# Mutating a nanobody against a PqqD family protein

The target is a PqqD family protein from Sphingomicrobium.

Target sequence: MAKAPLNLTPDTRIRQNQAVPTGRVDGELMALDPKAGEVFGLDPIATIVWDRIGSGTTIAALVEAITQSHDVAPDQCLADILPFLEQAVAAGLVVVEP

Starting nanobody, numbered sequentially rather than by an antibody scheme: QVQLVESGGGSAQPGGSLRLSCAVSGSIDSVDAVGWFRQAPGKQRELVARIYASGDSTNYADSVKGRFTISRDNGWNTVYLQSNSLKPEDSAVYYCNVRLYDPALHIFRGYWGQGTQVTVSS

Predicted structure:
């Protein structure tokens, strides 16, 4: 079964996948996918992004929250975090909501 | 995308030595660290030794310091654990772990081998 292309836009709603076991080592988030045998680590930037996703947000709201606390333009912020968001959804760490 | 094969395990007498090898293949351009972990029956998996890409710095569990040495070849294709002065408490399945880092994606990915048994007689 082929995966559908992932198309994240500012209006897309996302949330943390609460079913994934997580923990922190030296302030960096670690997540386990026991079926795939992979352990995902998030660097400091990705950890901030993941924490701000929480139980749900649009990508636009996520970018707004980050740019209020960091000196970065919204378009640049989106470009910086979008590759991580796409990977996190593909890995099942982040869930896209209707 | 990354495959790991451990070898070099087996039986040893107390005070003996074994050299474990981890053959690493696949997409290894972004290795951040390679380490050895071990798990004895009924115990949690624990770090034994790790070597980092940054300056080949190393980290050892207190229980093996001065007895075990981690090293690698020039290309990260083989990582070794020289295990000297072996004790019965070193008996465990030893696993190799490769950690890759993608700074553009802001993630670390870990891959595990299937393990090699080390048994030190009492």
């Amino acid at each position: 079964m082929a995966k559908a292309p992932l198309n994240l836009t500012p209006d897309t709603r996302i949330r943390q996948n609460q079913a994934v076991p997580t923990g922190r080592v030296d302030g960096e988030l670690m997540a386990l996918d026991p079926k795939a045998g992979e352990v995902f680590g998030l660097d400091p930037i990705a950890t901030i992004v993941w924490d701000r996703i929480g139980s749900g947000t649009t990508i636009a709201a996520l970018v707004e929250a980050i740019t209020q606390s960091h000196d970065v333009a919204p378009d640049q912020c989106l470009a910086d975090i979008l590759p991580f968001l796409e990977q996190a959804v593909a890995a099942g760490l982040v869930v896209v909501e209707p | 995308q990354v495959q790991l094969v451990e070898s070099g395990g087996g039986s040893a007498q107390p005070g003996g030595s074994l050299r474990l090898s981890c053959a690493v293949s696949g997409s290894i351009d972004s290795v951040d660290a390679v380490g050895w972990f071990r798990q004895a029956p009924g115990k949690q998996r624990e770090l034994v030794a790790r070597i980092y890409a940054s300056g080949d710095s190393t980290n050892y569990a207190d229980s093996v310091k001065g007895r075990f040495t981690i090293s690698r070849d020039n290309g990260w294709n083989t990582v070794y654990l020289q295990s000297n002065s072996l004790k019965p408490e070193d008996s465990a399945v030893y696993y190799c772990n490769v950690r890759l880092y993608d700074p553009a994606l802001h993630i670390f990915r870990g891959y595990w081998g299937q393990g090699t048994q080390v048994t030190v007689s009492s």

All structures here are predicted, and every change in binding is computed from those structures rather than measured.

1. Does Tyr101→Pro/Phe108→Ile/Tyr111→Ile, in the binder's CDR3 loop, improve binding, or is it a liability? Prediction: it is a liability, so the starting design remains the template, meaning the best design so far. In the template, Tyr101 hydrogen-bonds to target Asp43, Phe108 lies against target Gly41, Leu42 and Asp43, and Tyr111 grazes target Glu38. The variant cannot be placed reliably on the target. Losing these aromatic side chains may strip away too much contact surface.

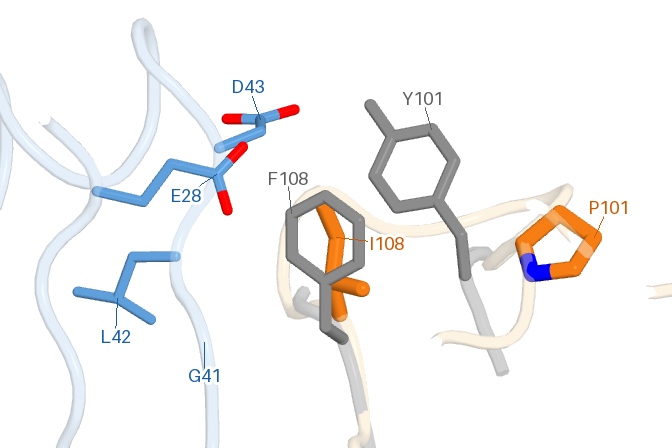
Phe108→Ile and Tyr101→Pro near target Gly41, Leu42 and Asp43, with old side chains gray, new ones orange and target residues blue. Here and below, any dashes link polar atoms that lie close in one sampled model; the text counts only contacts that most of the models share.

2. Does Leu105→Thr/Phe108→Tyr leave binding unchanged? Prediction: yes, more or less, and the template stays. Leu105 rests on target Pro83, whereas the smaller, polar threonine meets target Gln87. Tyr108 keeps the packing of phenylalanine and its backbone hydrogen bond to target Gly41, which suggests there is room for the added hydroxyl.

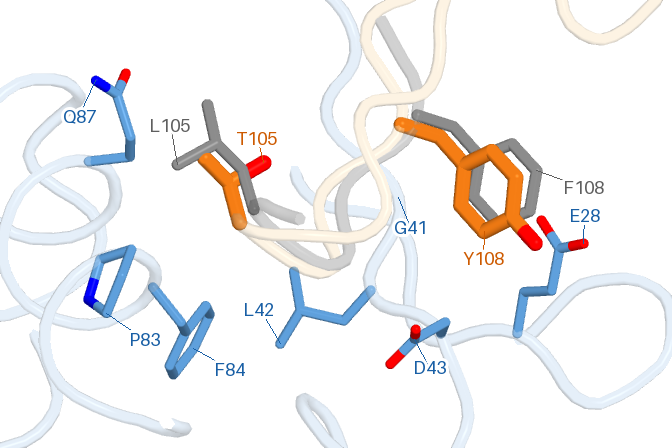
Phe108→Tyr and Leu105→Thr with target Gly41, Asp43, Pro83 and Gln87.

3. What does Tyr101→Arg/Ile107→Phe/Arg109→Tyr do to affinity for the target? Prediction: affinity decreases. The template's Ile107 nestles against target Phe40 and Phe84, and its Arg109 forms a salt bridge with target Glu38. No dependable complex emerges for the variant. A bulky ring at 107 might crowd that hydrophobic patch, but the altered polar contacts at 101 and 109 could matter as much.

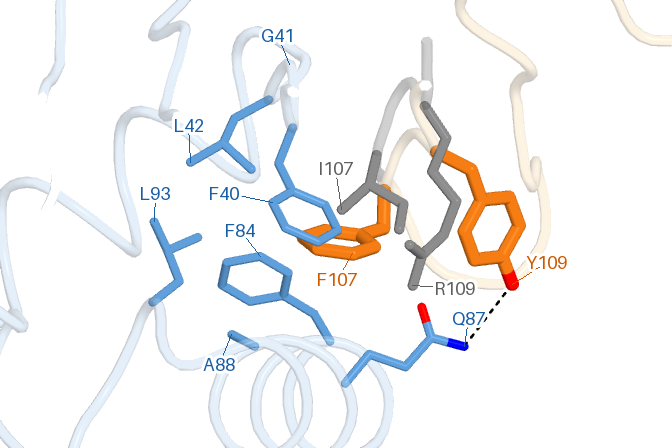
Ile107→Phe and Arg109→Tyr with target Phe40, Leu42, Phe84 and Gln87.

4. Would the Phe108→Met/Arg109→Ile variant bind better or worse than the template? Prediction: worse. A flexible chain replaces the flat ring lying along target Gly41 to Asp43, and isoleucine has no charge to pair with target Glu38. The variant's placement is uncertain, so either loss could be responsible.

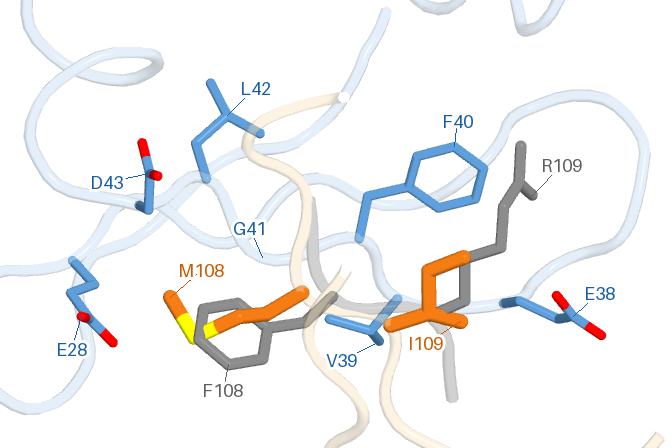
Phe108→Met and Arg109→Ile beside the target stretch from Glu38 to Asp43.

5. Is Ile107→Val/Gly110→Asn a help to binding or a liability? Prediction: a liability. Valine is a carbon shorter than isoleucine and may reach target Phe40 and Phe84 less well. The binder's Gly110 makes a backbone hydrogen bond with target Val39. Asparagine could in principle do the same, but the modelled complex is too doubtful to tell.

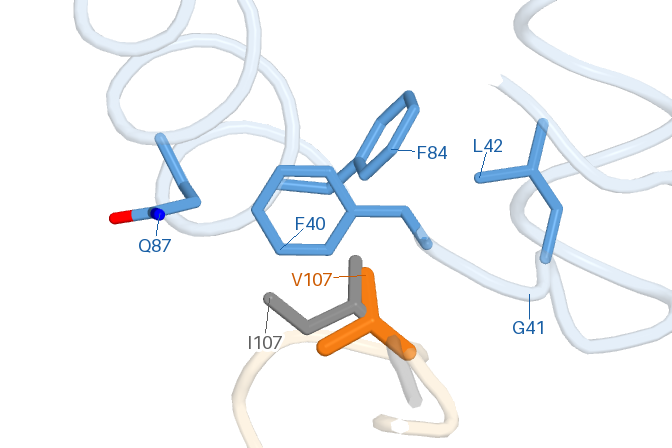
Ile107→Val with target Phe40, Leu42 and Phe84.

6. Does Tyr101→Glu/Leu105→Phe leave binding unchanged? Prediction: no, binding goes down. Glutamate brings a negative charge to where tyrosine hydrogen-bonds with target Asp43, so repulsion is plausible. Phenylalanine also adds bulk where leucine meets target Pro83. With no trustworthy structure for the variant, both explanations are tentative.

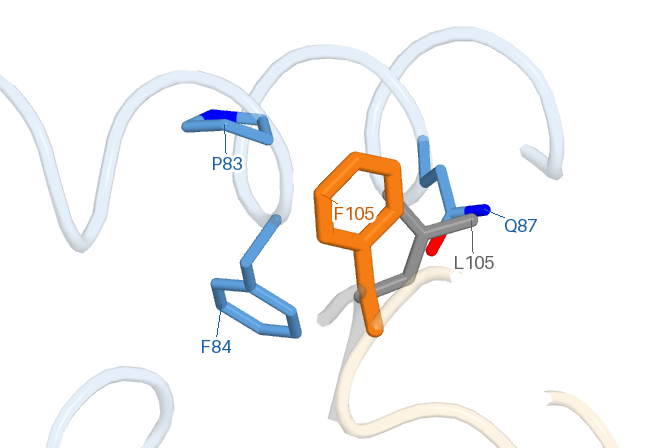
Leu105→Phe beside target Pro83, Phe84 and Gln87.

7. How does Tyr101→Phe/Phe108→Tyr affect affinity? Prediction: affinity decreases, and the binder has no well-defined position on the target. One ring loses a hydroxyl while the other gains one. Since Tyr108 is tolerated in round 2, suspicion falls on position 101, where phenylalanine lacks the hydroxyl to bond with target Asp43.

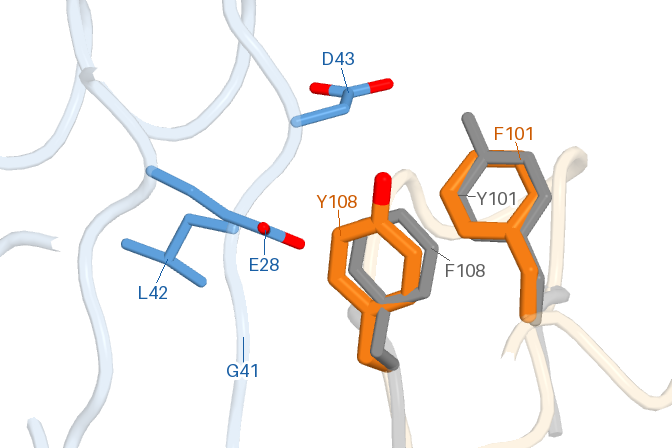
Phe108→Tyr and Tyr101→Phe with target Glu28, Gly41, Leu42 and Asp43.

8. Would His106→Thr/Ile107→Leu bind better or worse than the template? Prediction: worse. The binder's His106 hydrogen-bonds to target Asp43 through both backbone and side chain, and also touches target Ile45 and Ala46. Threonine may be too short to do all this, and leucine presents a different shape to target Phe40 and Phe84. The new contacts cannot be read with confidence.

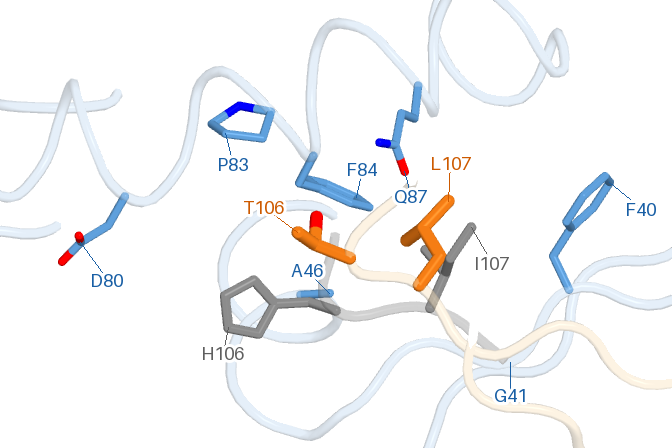
His106→Thr and Ile107→Leu with target Phe40, Ala46, Pro83 and Phe84.

9. Does Ile107→Asp/Gly110→Arg strengthen binding or weaken it? Prediction: it weakens it, leaving no convincing bound arrangement. Burying aspartate against target Phe40 and Phe84, where isoleucine sits, would probably be costly because the charge must shed its water. The effect of arginine beside target Val39 cannot be separated from that.

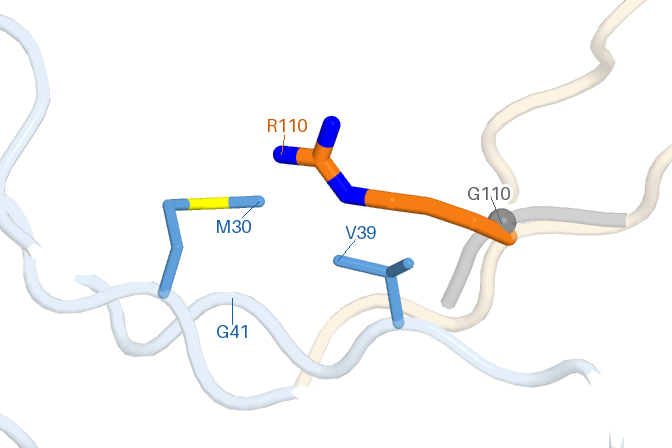
Gly110→Arg, laid onto the template's pose, with target Met30, Val39 and Gly41.

10. Does Ala104→Arg/Leu105→Thr/Arg109→Thr leave binding unchanged? Prediction: no, binding goes up, and this variant becomes the template. Arg104 only brushes target Pro83, as alanine does. Thr105 keeps the contact with target Pro83 and adds Gln87, a partly polar surface that may suit it. Thr109 stays against target Phe40 but gives up the salt bridge to Glu38, which therefore seems dispensable here. These contacts do not clearly explain the gain, and no single mutation can take the credit.

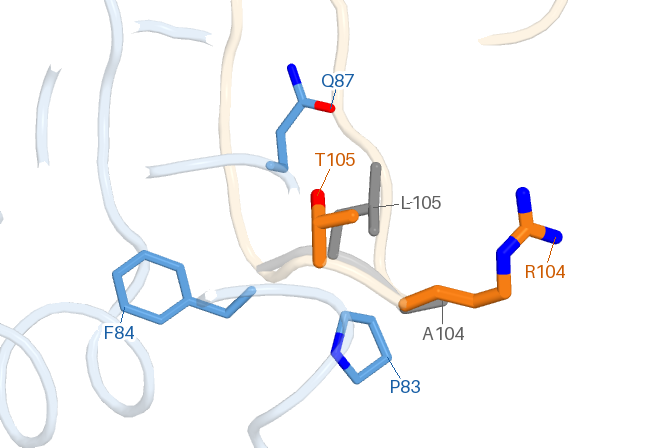
Leu105→Thr and Ala104→Arg beside target Pro83, Phe84 and Gln87.

11. What is the effect of Phe108→Leu/Thr109→Phe/Gly110→Thr on affinity? Prediction: affinity falls steeply relative to the new template. These binder positions run along the target strand from Val39 to Gly41, held by backbone hydrogen bonds at 108 and 110. Reshaping all three side chains may upset that pairing, although the variant yields no reliable structure to check.

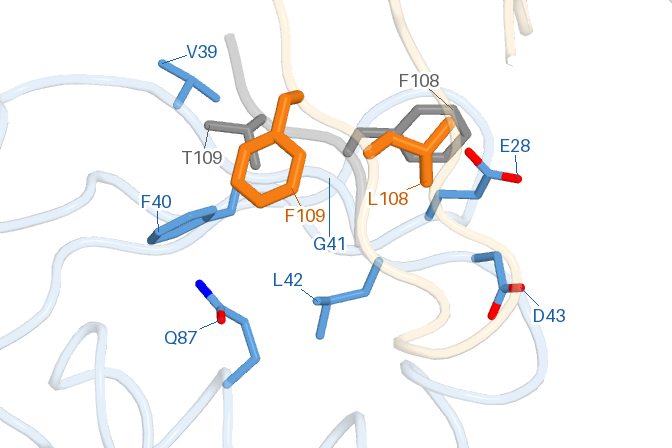
Phe108→Leu and Thr109→Phe along target Val39 to Asp43.

12. Would Thr105→Phe/Gly110→Thr bind better or worse than the template? Prediction: far worse, with the binder's placement unresolved. A large ring may fit poorly where Thr105 meets target Pro83 and Gln87. Threonine at 110, branched close to the backbone, might instead disturb the bond to target Val39. Each mutation has appeared in an earlier losing variant, but never alone.

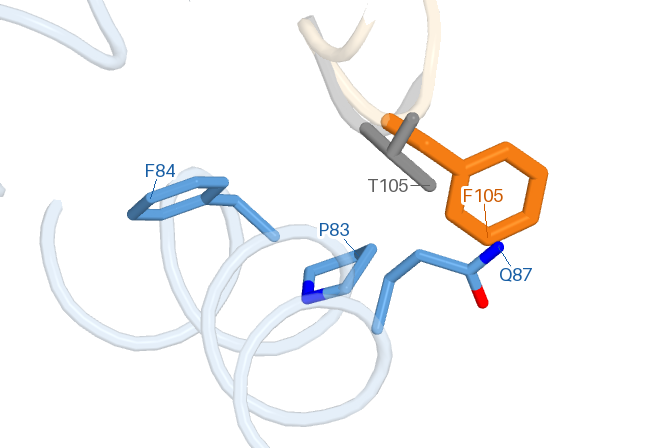
Thr105→Phe with target Pro83, Phe84 and Gln87.

13. Does Tyr101→Lys/Thr105→Asn improve binding, or is it a liability? Prediction: it is a severe liability. Lysine might be expected to pair with target Asp43, yet no credible complex results. Perhaps a flexible positive charge cannot stand in for tyrosine's ring and hydroxyl, or perhaps asparagine fits target Pro83 and Gln87 less well than threonine.

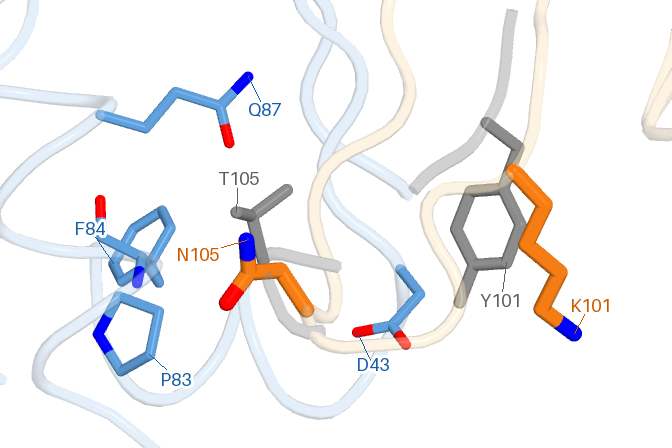
Thr105→Asn and Tyr101→Lys with target Asp43, Pro83 and Gln87.

14. Does binding stay the same with Arg104→Ser/Thr109→Val/Gly110→Gln? Prediction: no, it goes down. Ser104 skims target Asp80, Pro83 and Phe84, Val109 keeps the contact with target Phe40, and Gln110 retains the backbone bond to target Val39. Elsewhere, binder Ile107 gains packing against target Phe40, while binder Thr105 loses touch with target Pro83. These small shifts leave the decline largely unexplained, but they show that the backbone bond at 110 does not require glycine.

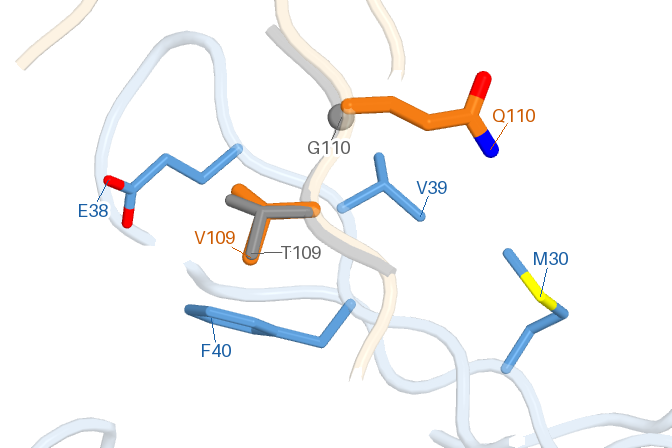
Thr109→Val and Gly110→Gln with target Met30, Glu38, Val39 and Phe40.

15. How does affinity respond to Phe108→Gln/Thr109→Ile? Prediction: it drops sharply, and the bound geometry is uncertain. Isoleucine is branched like threonine and could plausibly still lean on target Phe40. The more drastic change, and the likelier cause, is a polar amide replacing the ring that covers target Gly41, Leu42 and Asp43.

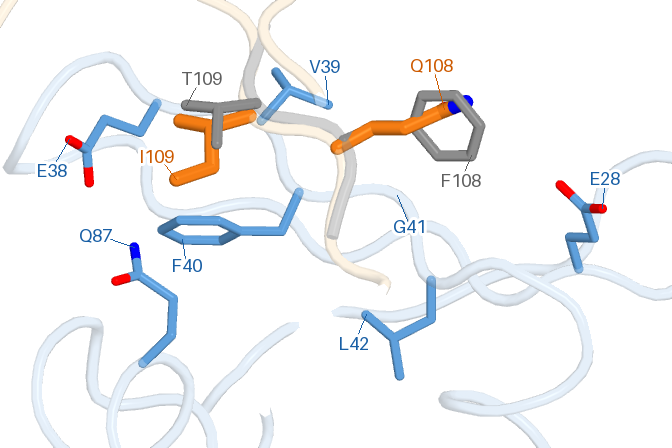
Phe108→Gln and Thr109→Ile beside target Glu28 and Glu38 to Leu42.

16. Would Phe108→Met/Thr109→Arg bind better or worse than the template? Prediction: far worse, without a dependable fit to the target. Arginine at 109 is accommodated in the starting design, where it reaches target Glu38 and Phe40. That points toward methionine, and together with rounds 4, 11 and 15 it suggests that binder position 108 needs an aromatic ring.

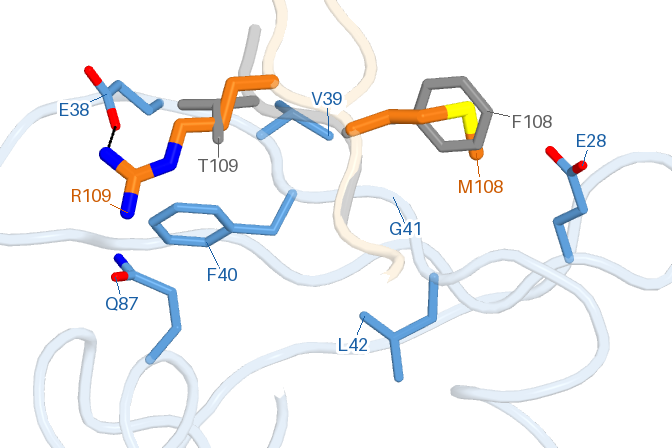
Phe108→Met and Thr109→Arg with target Glu38, Phe40, Gly41 and Leu42.

17. Does Asp56→Gly/Gly110→His improve binding, or is it a liability? Prediction: it improves binding greatly, and both mutations enter the template. His110 keeps the backbone bond to target Val39, adds a hydrogen bond to target Glu28 and settles against target Met30 and Val39. Its ring, both flat and polar, seems suited to this mixed surface. The interface also widens: binder Arg99 forms a salt bridge with target Glu28, and the binder's framework residues Phe37 and Leu47 meet target Val25 and Asp26, respectively. Position 56, in CDR2, has no lasting target contact before or after. Histidine is thus the likelier contributor, though it is not tested alone.

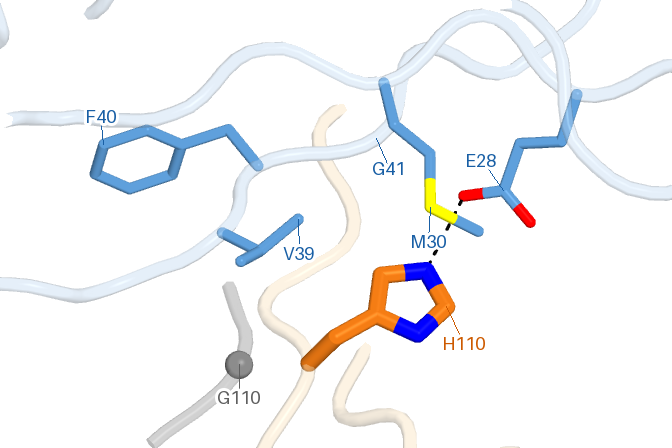
Gly110→His with target Glu28, Met30 and Val39.

18. Does the binder change Ile28→Leu/Phe108→Tyr leave binding unchanged? Prediction: no, binding goes up, and the pair is carried forward. Tyr108 makes the same contacts as the template's phenylalanine, lying on target Glu28, Gly41, Leu42 and Asp43 with its backbone bond intact. Binder residue 28, in CDR1, has no steady contact in either form, while binder Tyr111 now rests against target Glu38. A subtle adjustment of the loop may be involved, but the gain cannot be assigned to either mutation.

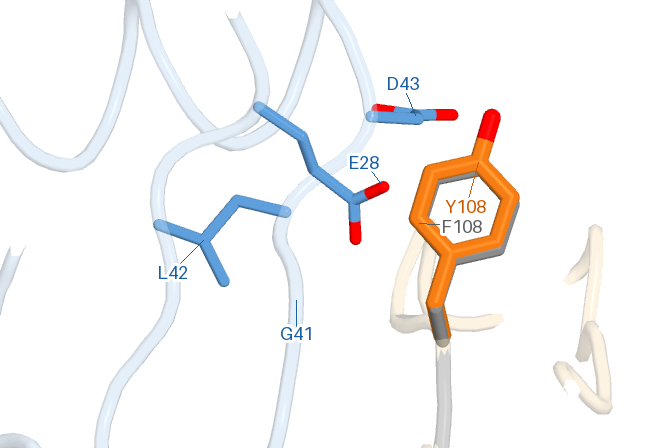
Phe108→Tyr with target Glu28, Gly41, Leu42 and Asp43.

19. What does Arg99→Lys/Tyr101→Phe/Ile107→His do to affinity? Prediction: affinity decreases greatly, so the template stands. Lysine keeps the charge but may not reproduce arginine's bridge to target Glu28. Phenylalanine lacks the hydroxyl for target Asp43, and histidine brings polarity to where isoleucine meets target Phe40, Phe84 and Gln87. Any of these could contribute, and the variant's structure is too uncertain to choose among them.

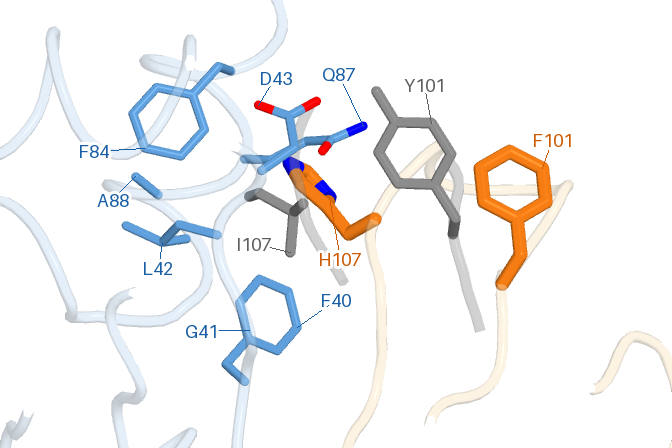
Ile107→His and Tyr101→Phe with target Phe40, Asp43, Phe84 and Gln87.

The best design overall comes from round 18 and is predicted to bind far better than the start, with a confidently modelled interface. It carries Ile28→Leu/Asp56→Gly/Ala104→Arg/Leu105→Thr/Phe108→Tyr/Arg109→Thr/Gly110→His.

Final sequence: QVQLVESGGGSAQPGGSLRLSCAVSGSLDSVDAVGWFRQAPGKQRELVARIYASGGSTNYADSVKGRFTISRDNGWNTVYLQSNSLKPEDSAVYYCNVRLYDPRTHIYTHYWGQGTQVTVSS

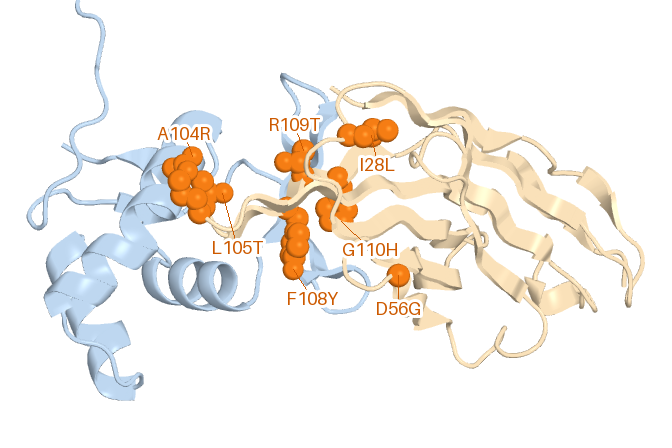
The whole final complex, with the target pale blue, the binder pale orange and side chains that differ from the start as orange spheres.

What, then, does this target want from a binder? The predictions favor a CDR3 that lies along the target's strand, with the backbone of binder residues 106, 108 and 110 hydrogen-bonded to target Asp43, Gly41 and Val39. On that scaffold they favor Tyr101 and His106 as hydrogen-bonding partners for target Asp43, a hydrophobic isoleucine at 107 against target Phe40 and Phe84, and tyrosine or phenylalanine at 108. The largest computed gain comes with histidine at 110, reaching target Glu28 and Met30, accompanied by contacts from binder Arg99, Phe37 and Leu47. Small threonines serve at 105 and 109, and binder Tyr111 can hydrogen-bond to target Glu38 with no salt bridge needed there.

The predictions disfavor variants that replace Tyr101, His106 or Ile107, even conservatively, that remove the ring at 108, or that put a large aromatic at 105 or 109. Bulk alone does not seem enough at 110, since variants with asparagine, arginine, threonine or glutamine there all fare worse. Because every round changes several residues together, these preferences are inferences from combinations.